Side-chain swaps in a nanobody against a bacteriocin immunity protein

The starting design is a 119-residue nanobody that meets its target, a bacteriocin immunity protein, with both its CDR loops and its framework. Every structure here is modelled, and every effect on binding comes from a calculation on the interface rather than from an experiment.

Target sequence: MFYFAQDKSTTIEFLKSELMQLLSDMRQEIAASRQAQTCTACQHIQHCINKIQRAKSSVAIALPIESLDLEITALLRKQLLILPPEARKIWDQIKYLDDKYCHLRS

Starting nanobody: EVQLVESGGGLVQPGGSLTLSCAASGSTIRFDDMAWYRQAPGKKRELVAGIDSGGSAHYMDSVKGRFTISRDNAKNSVYLQMNSLRAEDTAVYYCAARRMEDGTGTDYWGQGTLVTVSS

Co-folded model of the target and the binder:
Amino acid sequence: MFYFAQDKSTTIEFLKSELMQLLSDMRQEIAASRQAQTCTACQHIQHCINKIQRAKSSVAIALPIESLDLEITALLRKQLLILPPEARKIWDQIKYLDDKYCHLRS
Amino acid sequence: EVQLVESGGGLVQPGGSLTLSCAASGSTIRFDDMAWYRQAPGKKRELVAGIDSGGSAHYMDSVKGRFTISRDNAKNSVYLQMNSLRAEDTAVYYCAARRMEDGTGTDYWGQGTLVTVSS
Repeated sequence: MFYFAQDKSTTIEFLKSELMQLLSDMRQEIAASRQAQTCTACQHIQHCINKIQRAKSSVAIALPIESLDLEITALLRKQLLILPPEARKIWDQIKYLDDKYCHLRS
Repeated sequence: EVQLVESGGGLVQPGGSLTLSCAASGSTIRFDDMAWYRQAPGKKRELVAGIDSGGSAHYMDSVKGRFTISRDNAKNSVYLQMNSLRAEDTAVYYCAARRMEDGTGTDYWGQGTLVTVSS
């Protein structure tokens, strides 16, 4: 009885739980900032949460996060969003977990 | 000893199509996840599409509706059908796969195949 089948499932579900909580916290921090594009950013974050909820593999987690990264980056580049410091910290943690556990490593 | 080998890259005009293929060489291995990444010069590598062992496919939003990932588990192969190609799709495309063994994932990468979209 080794842990690879149980461990794989447990690791994915633990990772989903952590990422969904961090995304929810990030959404709340952005919403509190009352910026012009708050609704758009929060919609992208909620969409990401919904996709992660249904994910059953690390790739299925990584793709919504990559899409969210592109959307947030576009808003930042157009100066339509300024990440509050607390949201930036949370976003950095999300990207750290994604890079470490969700992407295939070379 | 397992190597992933990509093929199908090349030069194509905007609006054109290409099919990328990736096959494992060496012994038969069954992969859990398979994916395509791409990297344009001077840009970070990005995940384009992924497909799990059950055949569920997932795409980056910018390629959804234009790209289709599929796999053939009997051949340990993954494919990327790329339609309606744009200049911004120009990149080296990498095949990647993960095998879960004993709770530990081993990741395999190909050498890349160049796709250039230019008139």

Residues are numbered sequentially along each chain, not by an antibody scheme. Much of the interface gathers around the target's C-terminal tail, H103 to S106. The nanobody's A96, R98 and D107 in CDR3 and W109 in the framework surround target L104, while its Y37, R98, D107 and W109 hydrogen-bond to the tail's backbone. Nanobody L47 and H58 rest on the target helix carrying A60, A62 and L63. Target K8 forms a salt bridge with nanobody D32 and lies against nanobody M100.

Each round makes one or more swaps in the template, meaning the best nanobody so far.

What happens when R98L puts a leucine in CDR3? The result is a large predicted loss. The arginine lies against target L104 and hydrogen-bonds to the backbone of target H103, whereas the variant has no reliable placement on the target. Leucine's side chain cannot donate that bond, which may be why hydrophobic bulk is not enough.

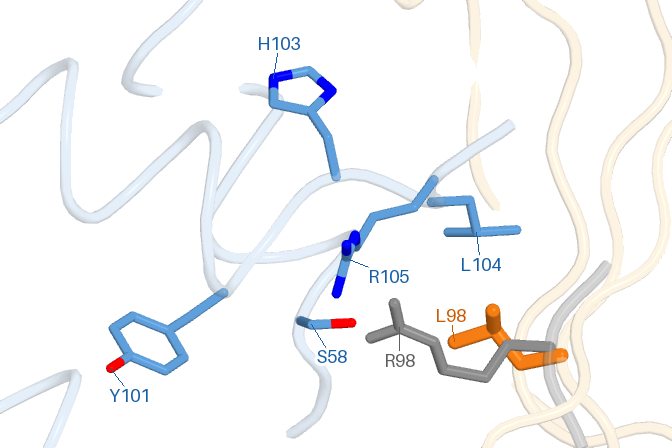
R98L, overlaid on the template's pose, is shown with the old side chain in gray, the new one in orange, and target residues including H103 and L104 in blue. Only one of the repeated predictions is pictured each time, with dashes for its possible hydrogen bonds; the text goes by what most predictions agree on, which may be fewer bonds.

How do G103M and D107E fare together in CDR3? They bring a large predicted loss. In the template, G103 grazes target D7, while D107 touches target L104 and bonds to the backbone of target R105. The variant finds no convincing pose. Either a stiffer loop or a longer acidic side chain could be responsible, and this round cannot separate them.

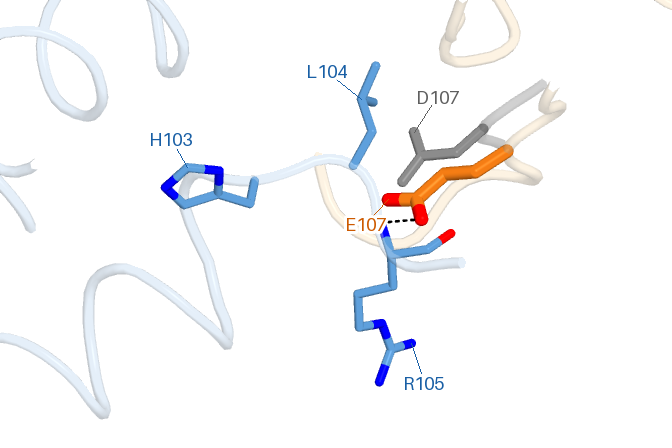
D107E is shown with target H103, L104 and R105.

What does D52L do in CDR2? The predicted loss is large. The aspartate only brushes target S57, yet with leucine the complex cannot be modelled with confidence. So light a contact does not explain the result.

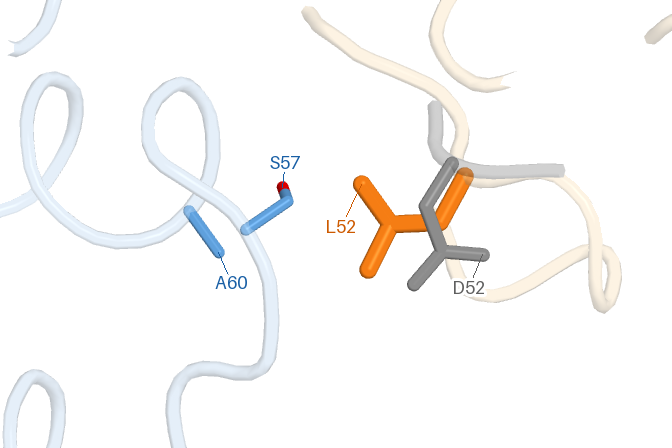
D52L appears beside target S57 and A60.

And if D102V removes a negative charge from CDR3? This gives a predicted gain, and V102 enters the template. The aspartate has no lasting partner, while valine just reaches target D7, and nanobody R98 adds a hydrogen bond to the backbone of target Y101. Removing an acid near target D7 may ease repulsion and let the loop settle.

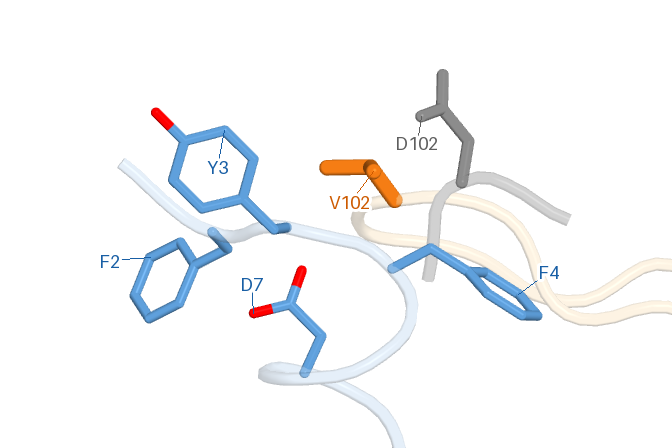
D102V is shown with target F2, Y3, F4 and D7.

What comes of placing tryptophan in CDR3 with D107W? A large predicted loss follows. The aspartate fits against target L104 and bonds to the backbone of target R105, but the variant has no dependable pose. A big indole ring probably cannot reproduce that close polar fit.

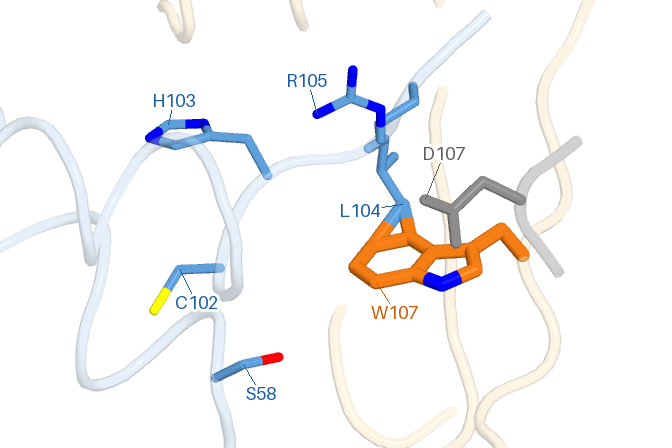
D107W is drawn among target residues including H103, L104 and R105.

How does the design respond to two phenylalanines, H58F in CDR2 and A96F in CDR3? It shows a large predicted loss. The original residues lie against target A60 and L104 respectively, and the variant's position is uncertain. Crowding beside target L104 is plausible, since alanine is so much smaller than phenylalanine, but neither swap is tested alone.

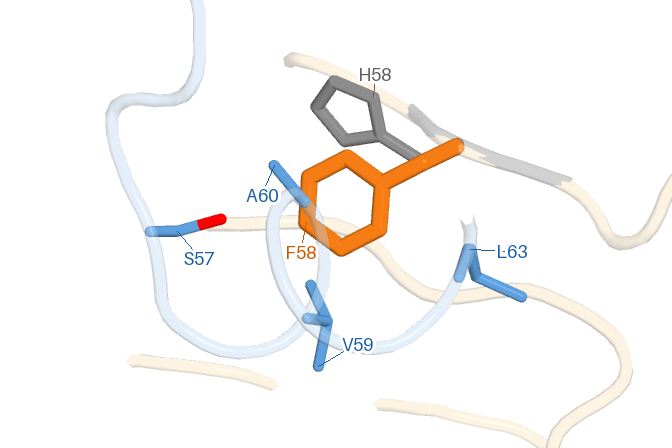
H58F, overlaid on the template's pose, is shown with target S57, V59, A60 and L63.

What about G105F, which gives a CDR3 glycine an aromatic ring? It yields a predicted gain, so F105 joins V102 in the template. Glycine makes no consistent contact, whereas phenylalanine rests against target Y101. Aromatic rings pack well together, and this pair likely extends the buried surface next to the tail.

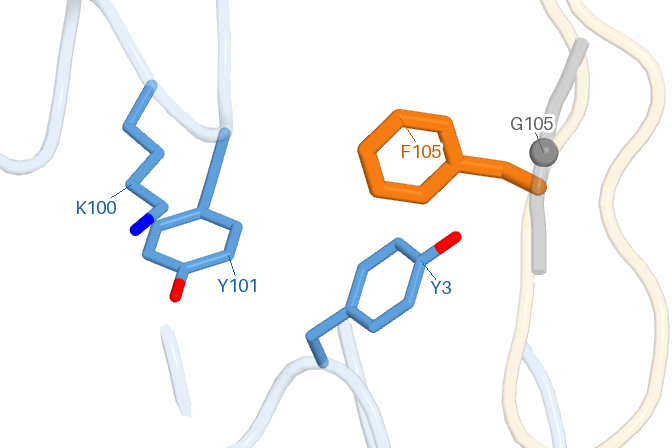
G105F is shown with target Y3, K100 and Y101.

Does the neighboring CDR3 swap T104I make a difference? Predicted binding is about the same, and the template keeps T104. Threonine has no regular partner, while isoleucine meets target M1, and nanobody F105 picks up target T11 and L15. Added contacts evidently need not add up to a better design.

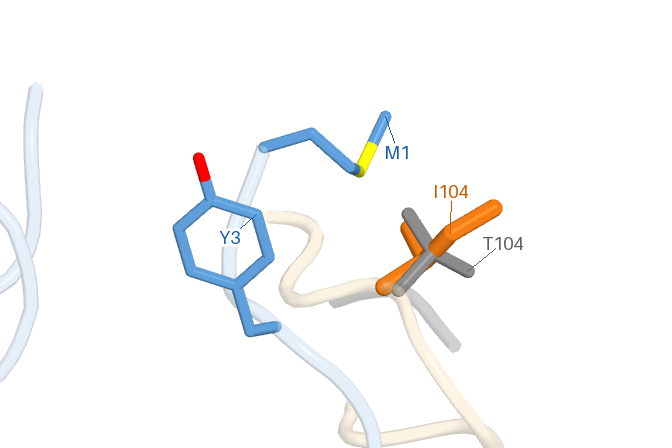
T104I appears with target M1 and Y3.

What follows from pairing A35F in CDR1 with F105D in CDR3? The pair produces a large predicted loss. In the template, A35 lightly touches target V59 and F105 leans on target Y101; the variant has no trustworthy placement. One swap may overfill a small space while the other trades an aromatic contact for a charge, but their shares are unknown.

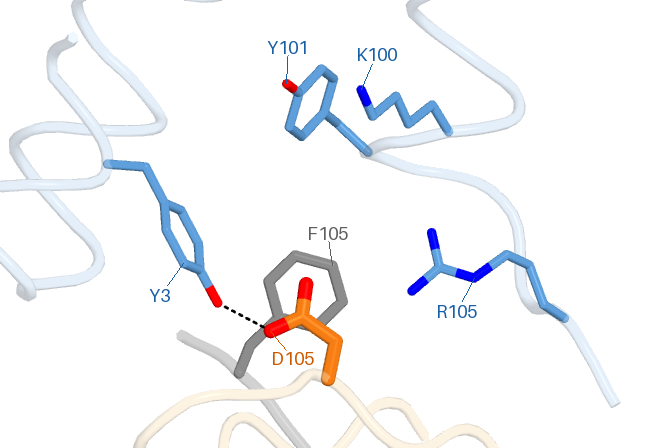
F105D is shown with target Y3, K100, Y101 and R105.

Where does S56D, an added acid in CDR2, leave the design? The prediction is essentially level, and the template stays as it is. Serine makes no stable contact, and aspartate only skims target K56. Elsewhere, nanobody D32 loses its packing and salt bridge with target K8, and nanobody A96 loses contact with target L104. A weak new attraction may offset these changes, though the contacts do not establish that.

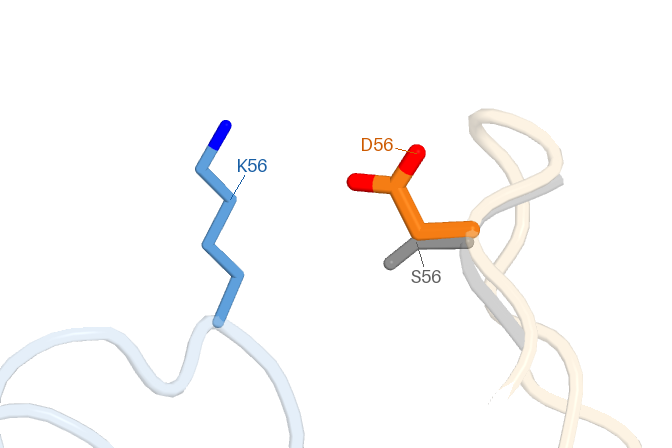
S56D is drawn beside target K56.

What if D32S takes a charge out of CDR1? There is a predicted loss. Aspartate lies against target K8 and forms a salt bridge with it, whereas serine holds no steady contact. Nanobody D33 takes over the bridge and nanobody D52 bonds to target S57, but these apparently do not replace the original pairing.

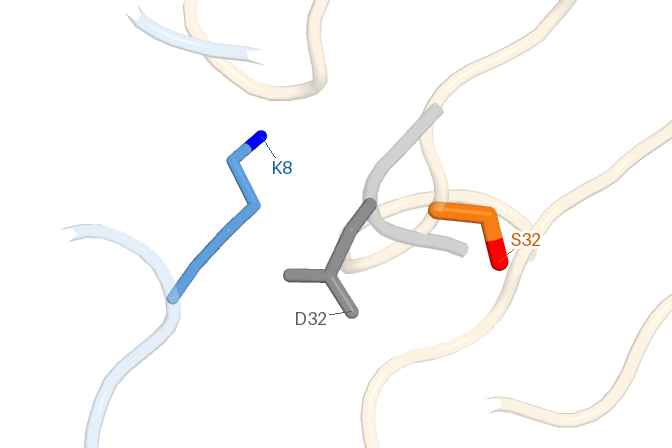
D32S is shown with target K8.

How does D33H, one position along CDR1, turn out? It causes a large predicted loss. Aspartate sits at the edge of target S57 and S58, while histidine presses against target V59. The new contact does not itself explain the outcome; perhaps the polar ring has the wrong size or chemistry for this spot.

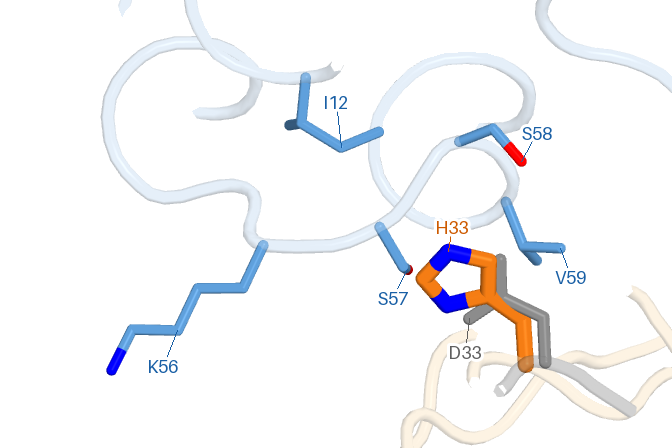
D33H appears with target residues including S57, S58 and V59.

And removing that side chain altogether, with D33G? The outcome is a predicted loss, though a smaller one than with histidine. The light contacts with target S57 and S58 disappear and nothing replaces them. Glycine may leave a gap or make CDR1 too flexible.

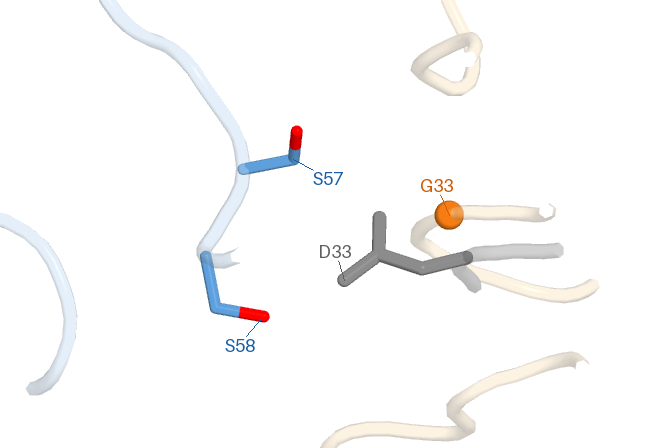
D33G is shown with target S57 and S58.

What does glycine do in CDR3, as D107G? Here the predicted loss is large. Packing on target L104 and the bond to the backbone of target R105 give way to a faint touch on R105. Nanobody W109 also loses its bond to that backbone and its contact with target S106. Nanobody R45 loses a bond to target S106 and ends up near the like charge of target R105. New contacts from nanobody D33 to target S58 and nanobody Y37 to target H103 do not compensate. D107 seems to hold the tail in place for its neighbors.

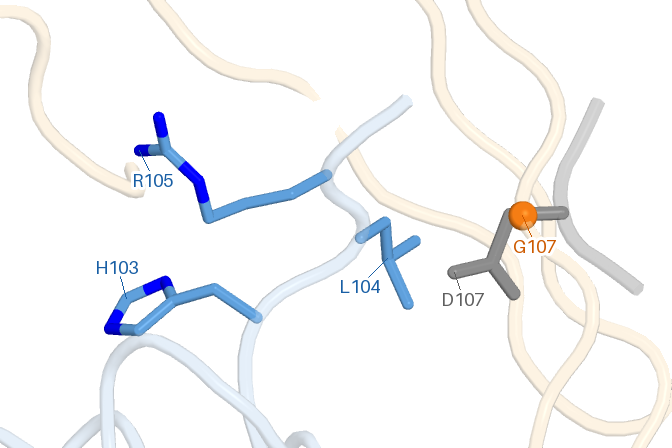
D107G is drawn with target H103, L104 and R105.

What is the effect of G50K in CDR2? It leads to a large predicted loss. Glycine only just meets target V59, and the lysine variant cannot be placed reliably. There is probably little room for a long, charged side chain beside that hydrophobic residue.

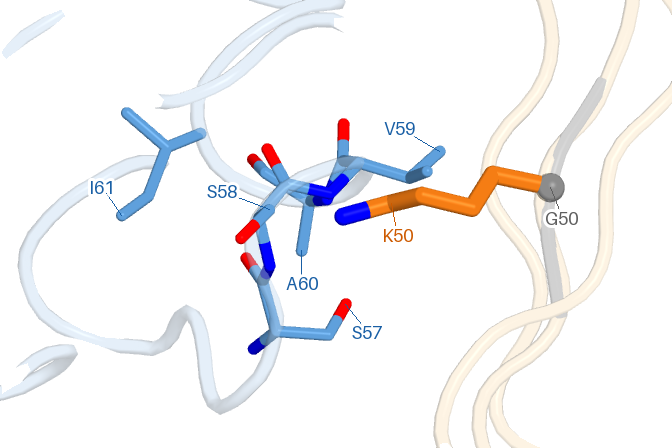
G50K, overlaid on the template's pose, is shown with target S57 through I61.

How does D33V in CDR1 work alongside S56D in CDR2? Together they give a predicted gain, and both pass into the template. Valine exchanges the aspartate's glancing contacts with target S57 and S58 for packing on target V59. Nanobody position 56 has no steady partner before or after, and nanobody R98 loses a hydrogen bond to target S58. Because S56D alone changes little, valine is the likelier cause, although the two could cooperate. A compact, nonpolar side chain may suit target V59 in a way that histidine and glycine do not.

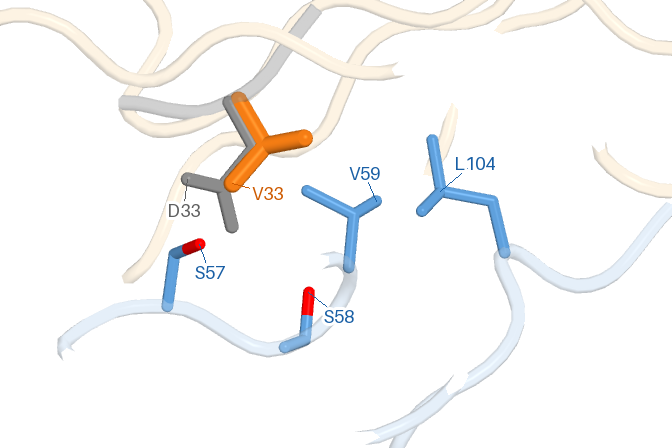
D33V is shown with target S57, S58, V59 and L104.

What changes with V102H in CDR3? Predicted binding holds about steady, and the template retains valine. In the current template, V102 lies against target Q6, while histidine hydrogen-bonds to that residue's backbone instead. The two interactions appear to be of similar worth.

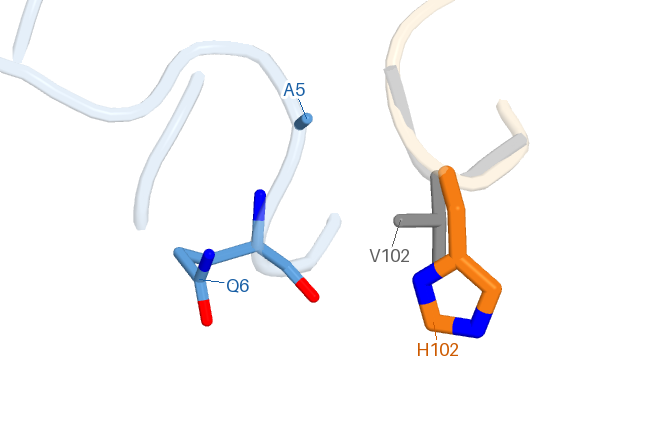
V102H appears beside target A5 and Q6.

How does a small polar residue do there, with V102S? There is no clear predicted gain or loss, so valine stays. Serine rests against target Q6 just as valine does. With valine, histidine and serine all comparable, the earlier gain at this position probably owes more to removing aspartate than to adding a hydrophobic group.

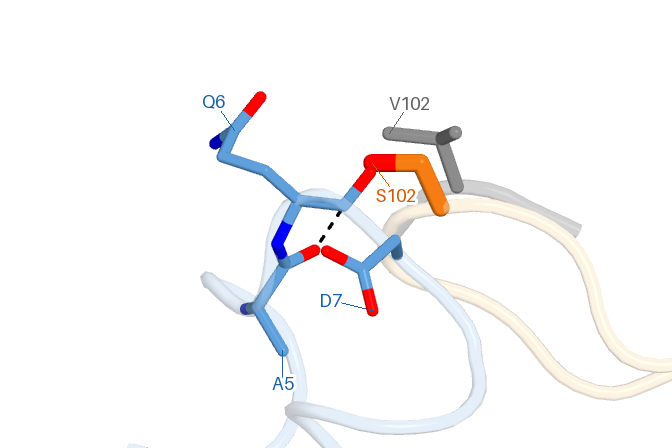
V102S is shown with target A5, Q6 and D7.

The best design overall carries D33V, S56D, D102V and G105F. It shows a large predicted gain over the start, and its interface is modelled with confidence.

Final nanobody: EVQLVESGGGLVQPGGSLTLSCAASGSTIRFDVMAWYRQAPGKKRELVAGIDSGGDAHYMDSVKGRFTISRDNAKNSVYLQMNSLRAEDTAVYYCAARRMEVGTFTDYWGQGTLVTVSS

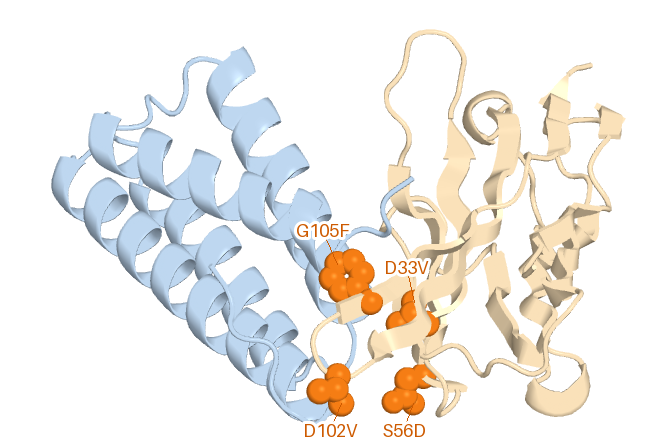
The whole final complex is shown with the target in pale blue, the nanobody in pale orange, and the side chains from D33V, S56D, D102V and G105F as orange spheres.

What, then, does this target want from a binder? The predictions favor a close hold on its C-terminal tail, combining packing around target L104 with hydrogen bonds to the nearby backbone. Nanobody R98 and D107 supply both, and every variant that replaces either shows a large predicted loss. Nanobody Y37, A96 and W109 complete that site, while its L47 and H58 cover the helix around target V59 to L63 and its M100 meets target K8 and T11, though none of these is tested alone.

Around that core, the predictions favor an acid at nanobody position 32 for target K8, a compact hydrophobic residue at 33 for target V59, and an aromatic ring at 105 for target Y101. Nanobody position 102 accepts valine, histidine or serine in place of aspartate, and the single swaps at 56 and 104 matter little. The predictions argue against histidine or glycine at 33, lysine at 50 and leucine at 52. They also suggest caution in enlarging the nanobody's small A35, A96 and G103, although that evidence comes only from paired swaps.